The target is an HTH-like (helix-turn-helix) domain-containing protein from Bacteroidota: MYNNAPPKKLVVMIHLFGIQYSEEVRKAGLKEVVAAAGLSHHLQAELNKGVNLGEYVIVRDPWKSRS

The starting binder is an antibody Fv, numbered sequentially along each chain: VH: QVQLVESGGNVVQPGRSLRLSCTASGFTFSDYNIHWVRQAPDKGLEWVAIIFSKTGLPFYADSVKGRFTISRDNSKDTLYLQMNSLRAEDTAVYYCAKQAEDDDDSRFFDVWGQGTTVTVSS VL: DIQMTQSPSTLSASVGDRVTITCRASQSVDDYLAWYQQKPGKAPKLLIYKASSLFSGVPSRFSGSGSGTEFTLTISGLQPDDFATYYCQQYYSSYTFGQGTKVEIK

Computed backbone of the complex, before any changes:
Amino acid sequence: MYNNAPPKKLVVMIHLFGIQYSEEVRKAGLKEVVAAAGLSHHLQAELNKGVNLGEYVIVRDPWKSRS
Amino acid sequence: QVQLVESGGNVVQPGRSLRLSCTASGFTFSDYNIHWVRQAPDKGLEWVAIIFSKTGLPFYADSVKGRFTISRDNSKDTLYLQMNSLRAEDTAVYYCAKQAEDDDDSRFFDVWGQGTTVTVSS
Amino acid sequence: DIQMTQSPSTLSASVGDRVTITCRASQSVDDYLAWYQQKPGKAPKLLIYKASSLFSGVPSRFSGSGSGTEFTLTISGLQPDDFATYYCQQYYSSYTFGQGTKVEIK
Repeated sequence: MYNNAPPKKLVVMIHLFGIQYSEEVRKAGLKEVVAAAGLSHHLQAELNKGVNLGEYVIVRDPWKSRS
Repeated sequence: QVQLVESGGNVVQPGRSLRLSCTASGFTFSDYNIHWVRQAPDKGLEWVAIIFSKTGLPFYADSVKGRFTISRDNSKDTLYLQMNSLRAEDTAVYYCAKQAEDDDDSRFFDVWGQGTTVTVSS
Repeated sequence: DIQMTQSPSTLSASVGDRVTITCRASQSVDDYLAWYQQKPGKAPKLLIYKASSLFSGVPSRFSGSGSGTEFTLTISGLQPDDFATYYCQQYYSSYTFGQGTKVEIK
């Protein structure tokens, strides 16, 4: 859970998750994933932005040891 | 009839590993999200993990993240929980629980197994 | 992190009594709330979903109400089979249970 992260870092992590797992999130359902991840419902739009970005970008694995 | 049966509970020392299994029957296992939920002695229920039926995407409670791994084998109608680095606070009865449907309004558990007991003690 | 608090923790009642159990959420969960019954040595059984919908096969003496942060489970005309522990569960964000309410024979 990312409850105590600064707002910008939390949103960045949500975007990165959506980018990396965009296909899985679409198949599982956006609302279901938001609920299972324990995210507030107002962050659903941020996950969807990451999901949509996943069509165009990938997360840097060589630059960052953890994603 | 719809049924879930857990197995693999045991008494183990802290720091050890244990693998639980949950075998399903009476429904199309591959259509449903399945969860692990645990109950410590004289305590309430705590959700542990979910694995999504459609993608295998897993999510975990913060208390077990990095130590436990949920998985499923749809060819055997079986759910697993690999528990590593076990701690005394992991002592509980572990249930597998079927989510009623995999839509937004149905994230409650309509079928539960009878549970398997894990005891972590020195 | 939605905490669910039940009250009372324990209540004593007689057969035929009307019993009310409350469940409070630390923030709104809309109507995404379920109630379960658990007897010693057994798994929980679903009673109510979506705050007020009676699950199939559950006796009509059970009813649920509420939305947002306050919810109640009511047993009208308590039966011997109803002496058990009851749990609420929110499924709005993650899956959090109340601590339970034990209904005992008086």

The site is mostly helical. On the target, Phe17, Tyr21, Val33, Ala36 and Ala37 offer nonpolar surface, Glu24, Lys27, Lys31 and Glu32 supply charge, and a loop from Gly38 to Ser40 leads to His41. Every structure and outcome here is a model's prediction, untested in the lab. Each trial mutates the reference, meaning the best design so far.

Q: Heavy-chain Thr55 lies against target Glu24 and Lys27, while heavy-chain Ile34 has no steady contact. What happens with Thr55 to Val and Ile34 to Met?

A: The modelled interface improves, and both mutations enter the reference. Val55 keeps the same neighbors, and Met34 stays out of contact. Trading a hydroxyl for a methyl may suit the carbon stems of those charged side chains, though Met34 could contribute indirectly.

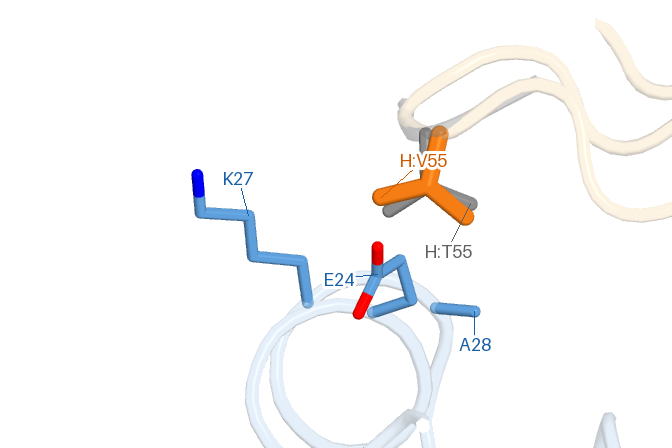
Heavy-chain Thr55 to Val beside target Glu24, Lys27 and Ala28, with the old side chain gray, the new one orange and the target blue. Only one of the repeated predictions is pictured each time, with dashes for its possible hydrogen bonds; a bond that most other predictions lack is treated as absent in the text.

Q: Heavy-chain Phe52 rests on target Ala28, Glu32, Val33 and Ala36. Light-chain Ser93 hydrogen-bonds to the backbone of target Gly38 and Leu39. How do Phe52 to Tyr and Ser93 to Arg fare?

A: The variant is far less likely to bind, by the model, which finds no reliable pose. Either an added hydroxyl on a mostly nonpolar patch or the loss of serine's hydrogen bonds could be responsible.

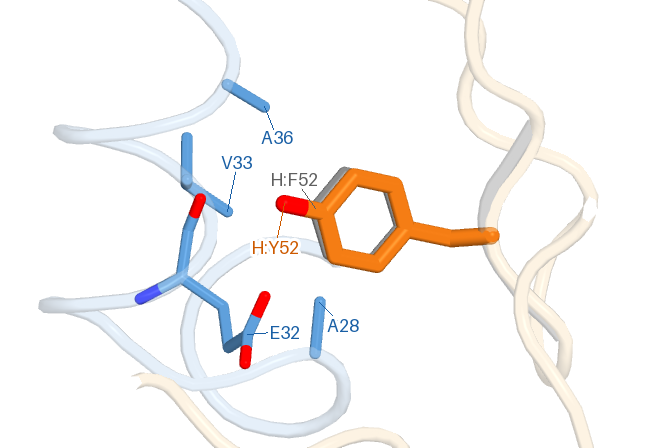
Heavy-chain Phe52 to Tyr, overlaid on the reference pose, with target Ala28, Glu32, Val33 and Ala36.

Q: Heavy-chain Phe59 covers target Phe17, Val33, Ala36 and Ala37. What about Phe59 to Tyr, with light-chain Ser93 to Gly removing the side chain that bonds to the target loop?

A: The pair is predicted to be very harmful, and the binder's placement becomes uncertain. Glycine cannot supply serine's hydroxyl, while tyrosine brings one to a greasy surface.

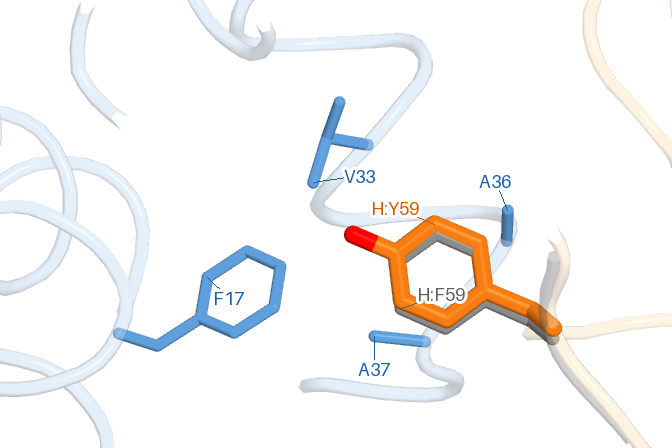
Heavy-chain Phe59 to Tyr, overlaid on the reference pose, with target Phe17, Val33, Ala36 and Ala37.

Q: Light-chain Ser94 makes a backbone-to-backbone hydrogen bond with target Ala35. What if Ser94 to Asn accompanies heavy-chain Phe59 to Leu on the nonpolar patch?

A: The modelled interface deteriorates sharply. Asn94 keeps the bond and touches target Gly38, but Leu59 misses Val33. Heavy-chain Leu57 picks up that contact, while heavy-chain Ile50 and Phe52 lose Ala36. Leucine may be too small to hold this cluster together.

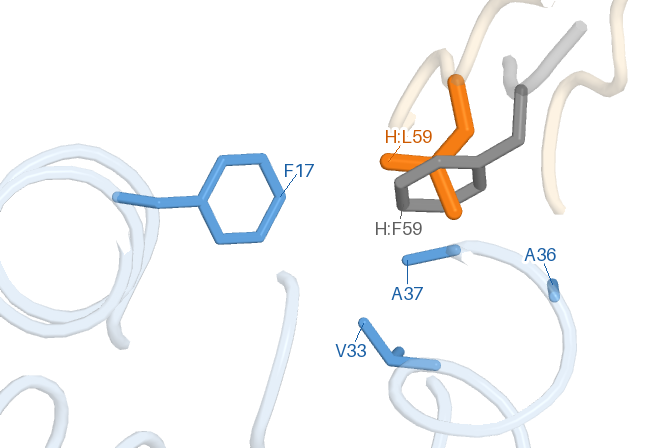
Heavy-chain Phe59 to Leu with target Phe17, Val33, Ala36 and Ala37.

Q: Light-chain Gln27 only grazes target Tyr2. How does Gln27 to Leu do alongside heavy-chain Phe59 to Gln, which puts an amide on the nonpolar patch?

A: Together they are computed to be strongly unfavorable, leaving no dependable pose. Gln59 is the likelier cause, since the patch offers its amide few hydrogen-bond partners.

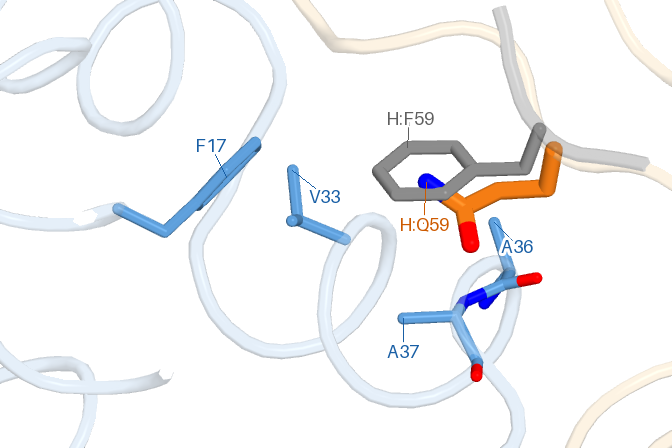
Heavy-chain Phe59 to Gln, overlaid on the reference pose, with target Phe17, Val33, Ala36 and Ala37.

Q: Heavy-chain Phe52 lies along the target helix, and light-chain Ser93 bonds to the loop beyond it. What follows from Phe52 to Ile and Ser93 to Pro?

A: They are predicted to impair binding severely, and the model cannot settle on a complex. Isoleucine lacks the ring's flat face, while proline removes a hydroxyl and constrains the backbone. Either might matter.

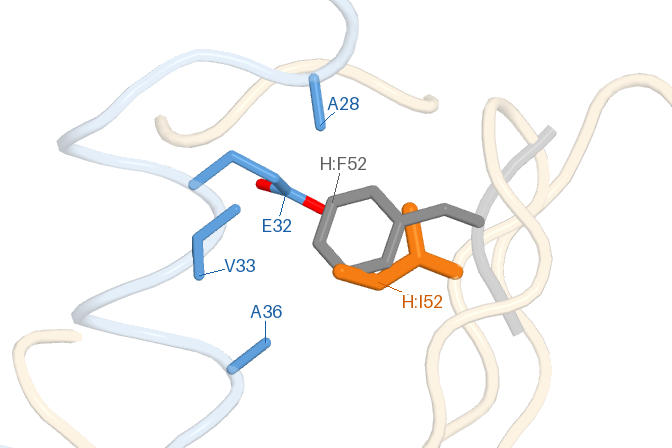
Heavy-chain Phe52 to Ile with target Ala28, Glu32, Val33 and Ala36.

Q: Light-chain Tyr92 both touches and hydrogen-bonds to target His41. What comes of Tyr92 to His, with heavy-chain Phe59 to Ala on the nonpolar patch?

A: Binding becomes much less likely, by the model, and no pose is trustworthy. Alanine probably leaves the patch uncovered, and histidine may not reproduce tyrosine's contacts.

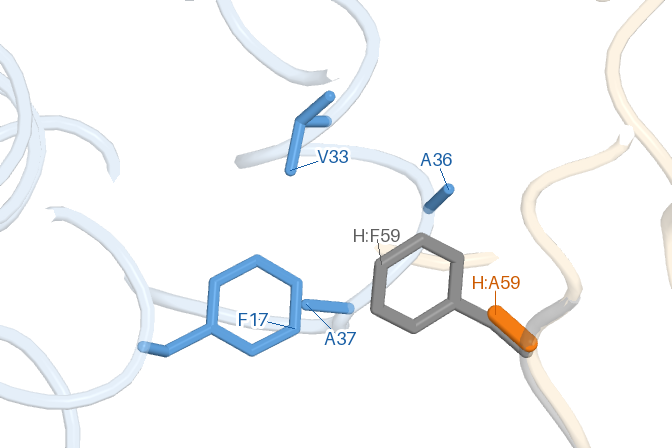
Heavy-chain Phe59 to Ala, overlaid on the reference pose, with target Phe17, Val33, Ala36 and Ala37.

Q: Suppose heavy-chain Phe59 to Leu, on the same patch, is paired with light-chain Ser94 to Tyr, next to target Ala35?

A: This combination is predicted to be very harmful, with no clear docking arrangement. A bulky ring where two backbones meet may compound the reduced coverage at position 59.

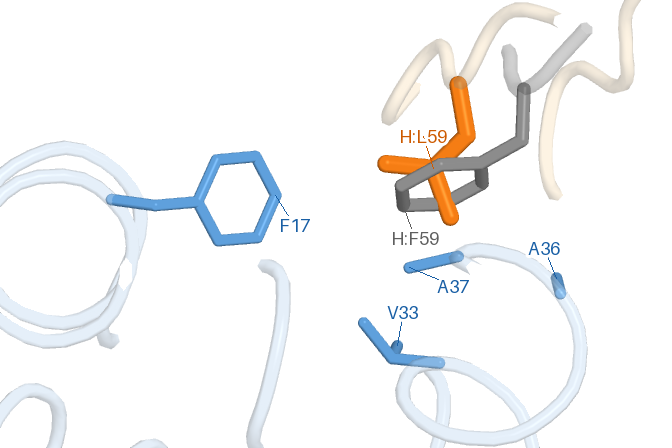
Heavy-chain Phe59 to Leu against target Phe17, Val33, Ala36 and Ala37.

Q: Heavy-chain Asp104 leans on target Lys31, and light-chain Ser93 bonds to the target loop. What do Asp104 to Arg and Ser93 to Tyr do?

A: The modelled interface deteriorates badly, and its geometry is uncertain. Arginine could repel Lys31, and tyrosine's hydroxyl probably sits too far out to replace serine's.

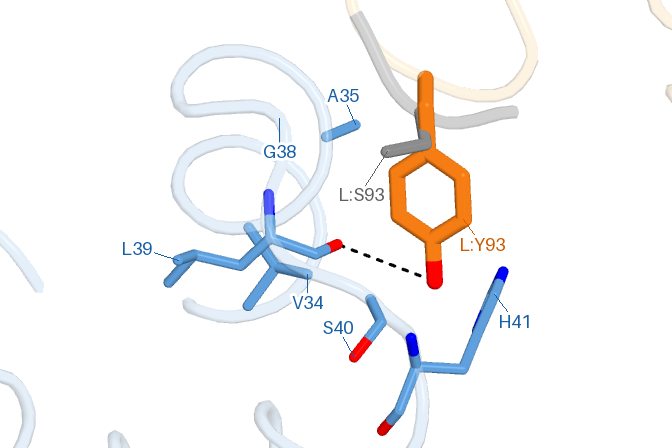
Light-chain Ser93 to Tyr with target Val34, Ala35 and Gly38 through His41.

Q: Heavy-chain Arg107 lies against target Glu32 and Ala35. How does Arg107 to Lys fare with light-chain Ser93 to Arg at the target loop?

A: The result is computed to be highly unfavorable, with no convincing pose. Lysine keeps the charge but lacks arginine's flat end. Still, every variant lacking Ser93 has fared poorly, so suspicion also falls there.

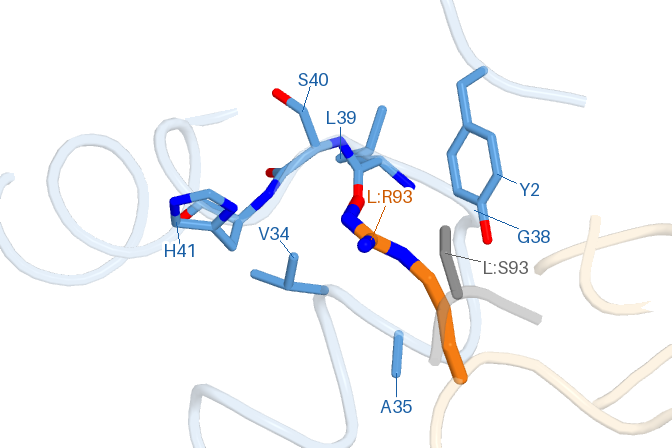
Light-chain Ser93 to Arg with target Tyr2, Val34, Ala35 and Gly38 through His41.

Q: Heavy-chain Lys54 brushes target Lys27, and heavy-chain Val55 sits against Glu24 and Lys27. What about Lys54 to Trp and Val55 to Tyr?

A: By the model, the variant is far less likely to bind and cannot be placed reliably. Two adjacent large rings may crowd the target helix.

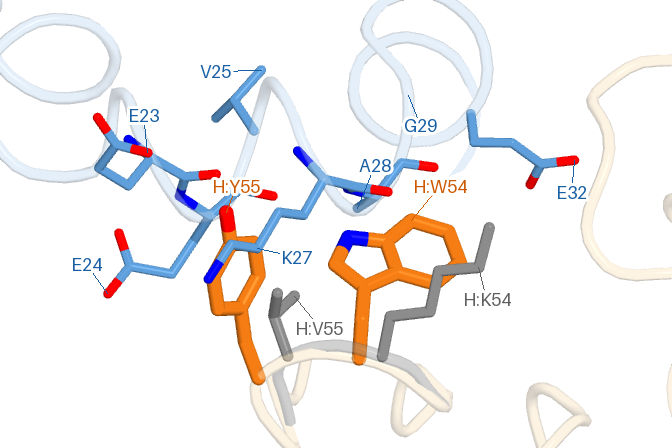
Heavy-chain Val55 to Tyr and Lys54 to Trp, overlaid on the reference pose, with target residues including Glu24, Lys27 and Ala28.

Q: Heavy-chain Asp103 makes only a glancing contact with target Glu32. What happens when Asp103 to Thr joins heavy-chain Phe59 to Leu on the nonpolar patch?

A: Predicted binding is greatly impaired. Thr103 stays marginal, Leu59 again misses target Val33, and heavy-chain Ile50 and Phe52 again lose Ala36. A new salt bridge from heavy-chain Asp104 to target Lys31 does not compensate. The repeated pattern points toward Leu59.

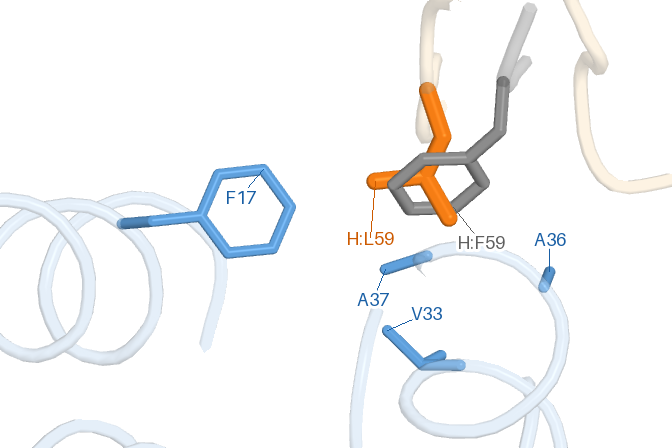
Heavy-chain Phe59 to Leu beside target Phe17, Val33, Ala36 and Ala37.

Q: Heavy-chain Gly56 has no steady contact, while heavy-chain Arg107 rests on target Glu32 and Ala35. How do Gly56 to Arg and Arg107 to Phe turn out?

A: They are predicted to be helpful, and both join the reference. Phe107 keeps those contacts and adds target Lys31, while Arg56 makes no steady contact. Heavy-chain Asn33 and Gln99 gain hydrogen bonds to Glu32, although heavy-chain Asp102 brings a like charge near it. The ring may pack well on the helix while polar neighbors satisfy Glu32, but neither mutation was tried alone.

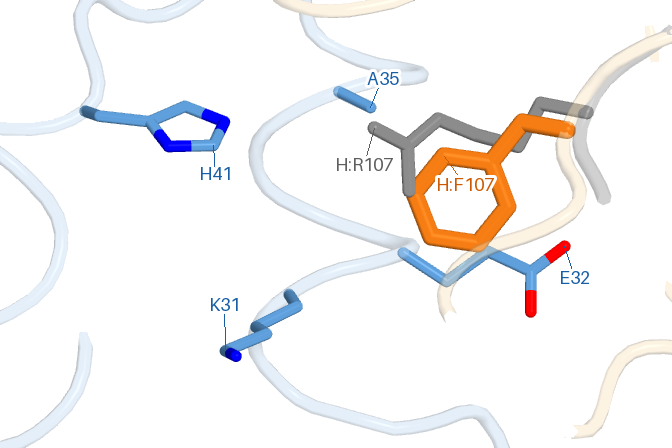
Heavy-chain Arg107 to Phe with target Lys31, Glu32, Ala35 and His41.

Q: Heavy-chain Pro58 has no steady contact, and light-chain Ser94 bonds through its backbone to target Ala35. What is the effect of Pro58 to Glu and Ser94 to Gly?

A: The modelled interface improves, and both mutations are carried forward. Gly94 keeps the bond, which needs no side chain, and Glu58 stays out of contact. Heavy-chain Leu57 regains target Glu24, lost in the previous trial, while heavy-chain Phe52 loses Val33 and light-chain Tyr92 loses its backbone bond to His41. These shifts do not clearly explain the gain.

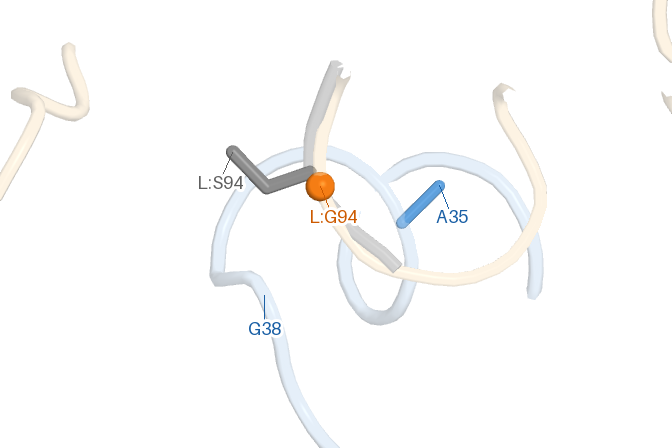
Light-chain Ser94 to Gly with target Ala35 and Gly38.

Q: Heavy-chain Gln99 hydrogen-bonds to target Glu32, and heavy-chain Phe59 still covers the nonpolar patch. What about Gln99 to Thr and Phe59 to Tyr?

A: The pair is computed to be strongly unfavorable. Tyr59 keeps target Ala36 and Ala37 but loses Phe17 and Val33, and Thr99 hardly reaches Glu32. Heavy-chain Leu57 also loses target Tyr21. The hydroxyl may displace the ring, and threonine is probably too short for the hydrogen bond.

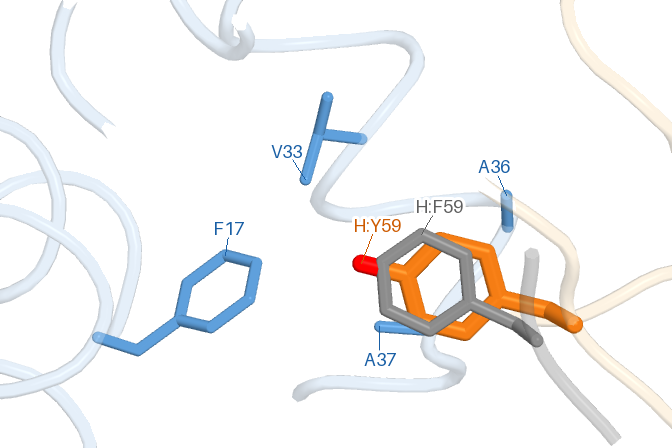
Heavy-chain Phe59 to Tyr with target Phe17, Val33, Ala36 and Ala37.

The best design comes from the fourteenth trial. It carries heavy-chain Met34, Val55, Arg56, Glu58 and Phe107 plus light-chain Gly94, has a confidently modelled interface, and is predicted to be far more likely to bind than the start.

Its sequence is: VH: QVQLVESGGNVVQPGRSLRLSCTASGFTFSDYNMHWVRQAPDKGLEWVAIIFSKVRLEFYADSVKGRFTISRDNSKDTLYLQMNSLRAEDTAVYYCAKQAEDDDDSFFFDVWGQGTTVTVSS VL: DIQMTQSPSTLSASVGDRVTITCRASQSVDDYLAWYQQKPGKAPKLLIYKASSLFSGVPSRFSGSGSGTEFTLTISGLQPDDFATYYCQQYYSGYTFGQGTKVEIK

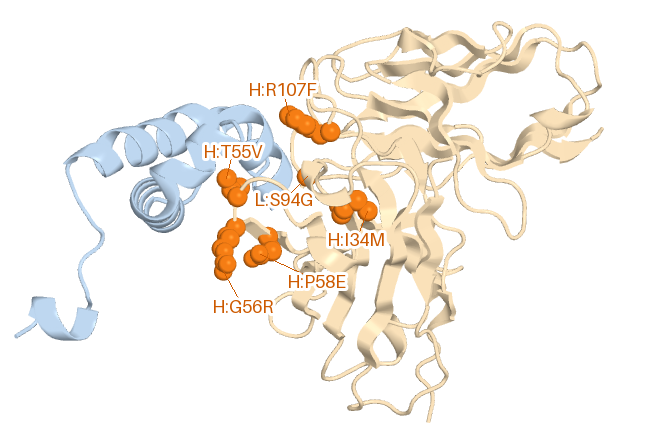
The final complex, with the target pale blue, the binder pale orange and side chains that differ from the start as orange spheres.

So what does this target want? Mutations always came in pairs, so each preference is an inference. The predictions favor phenylalanines at heavy-chain 59, covering target Phe17, Val33, Ala36 and Ala37, and at heavy-chain 52, over Ala28, Glu32 and Ala36. They favor compact nonpolar residues at heavy-chain 55 and 57 near target Glu24, and a ring at heavy-chain 107 along Lys31, Glu32 and Ala35.

The favored polar contacts are heavy-chain Asn33 and Gln99 to target Glu32, heavy-chain Asp105 to Lys31, light-chain Ser93 to the loop backbone, and light-chain Tyr92 to His41. Light-chain 94 does best small, bonding to target Ala35 through its backbone. The predictions argue against smaller or more polar replacements for Phe52 or Phe59, against replacing Ser93, and against large rings at heavy-chain 54 and 55 together.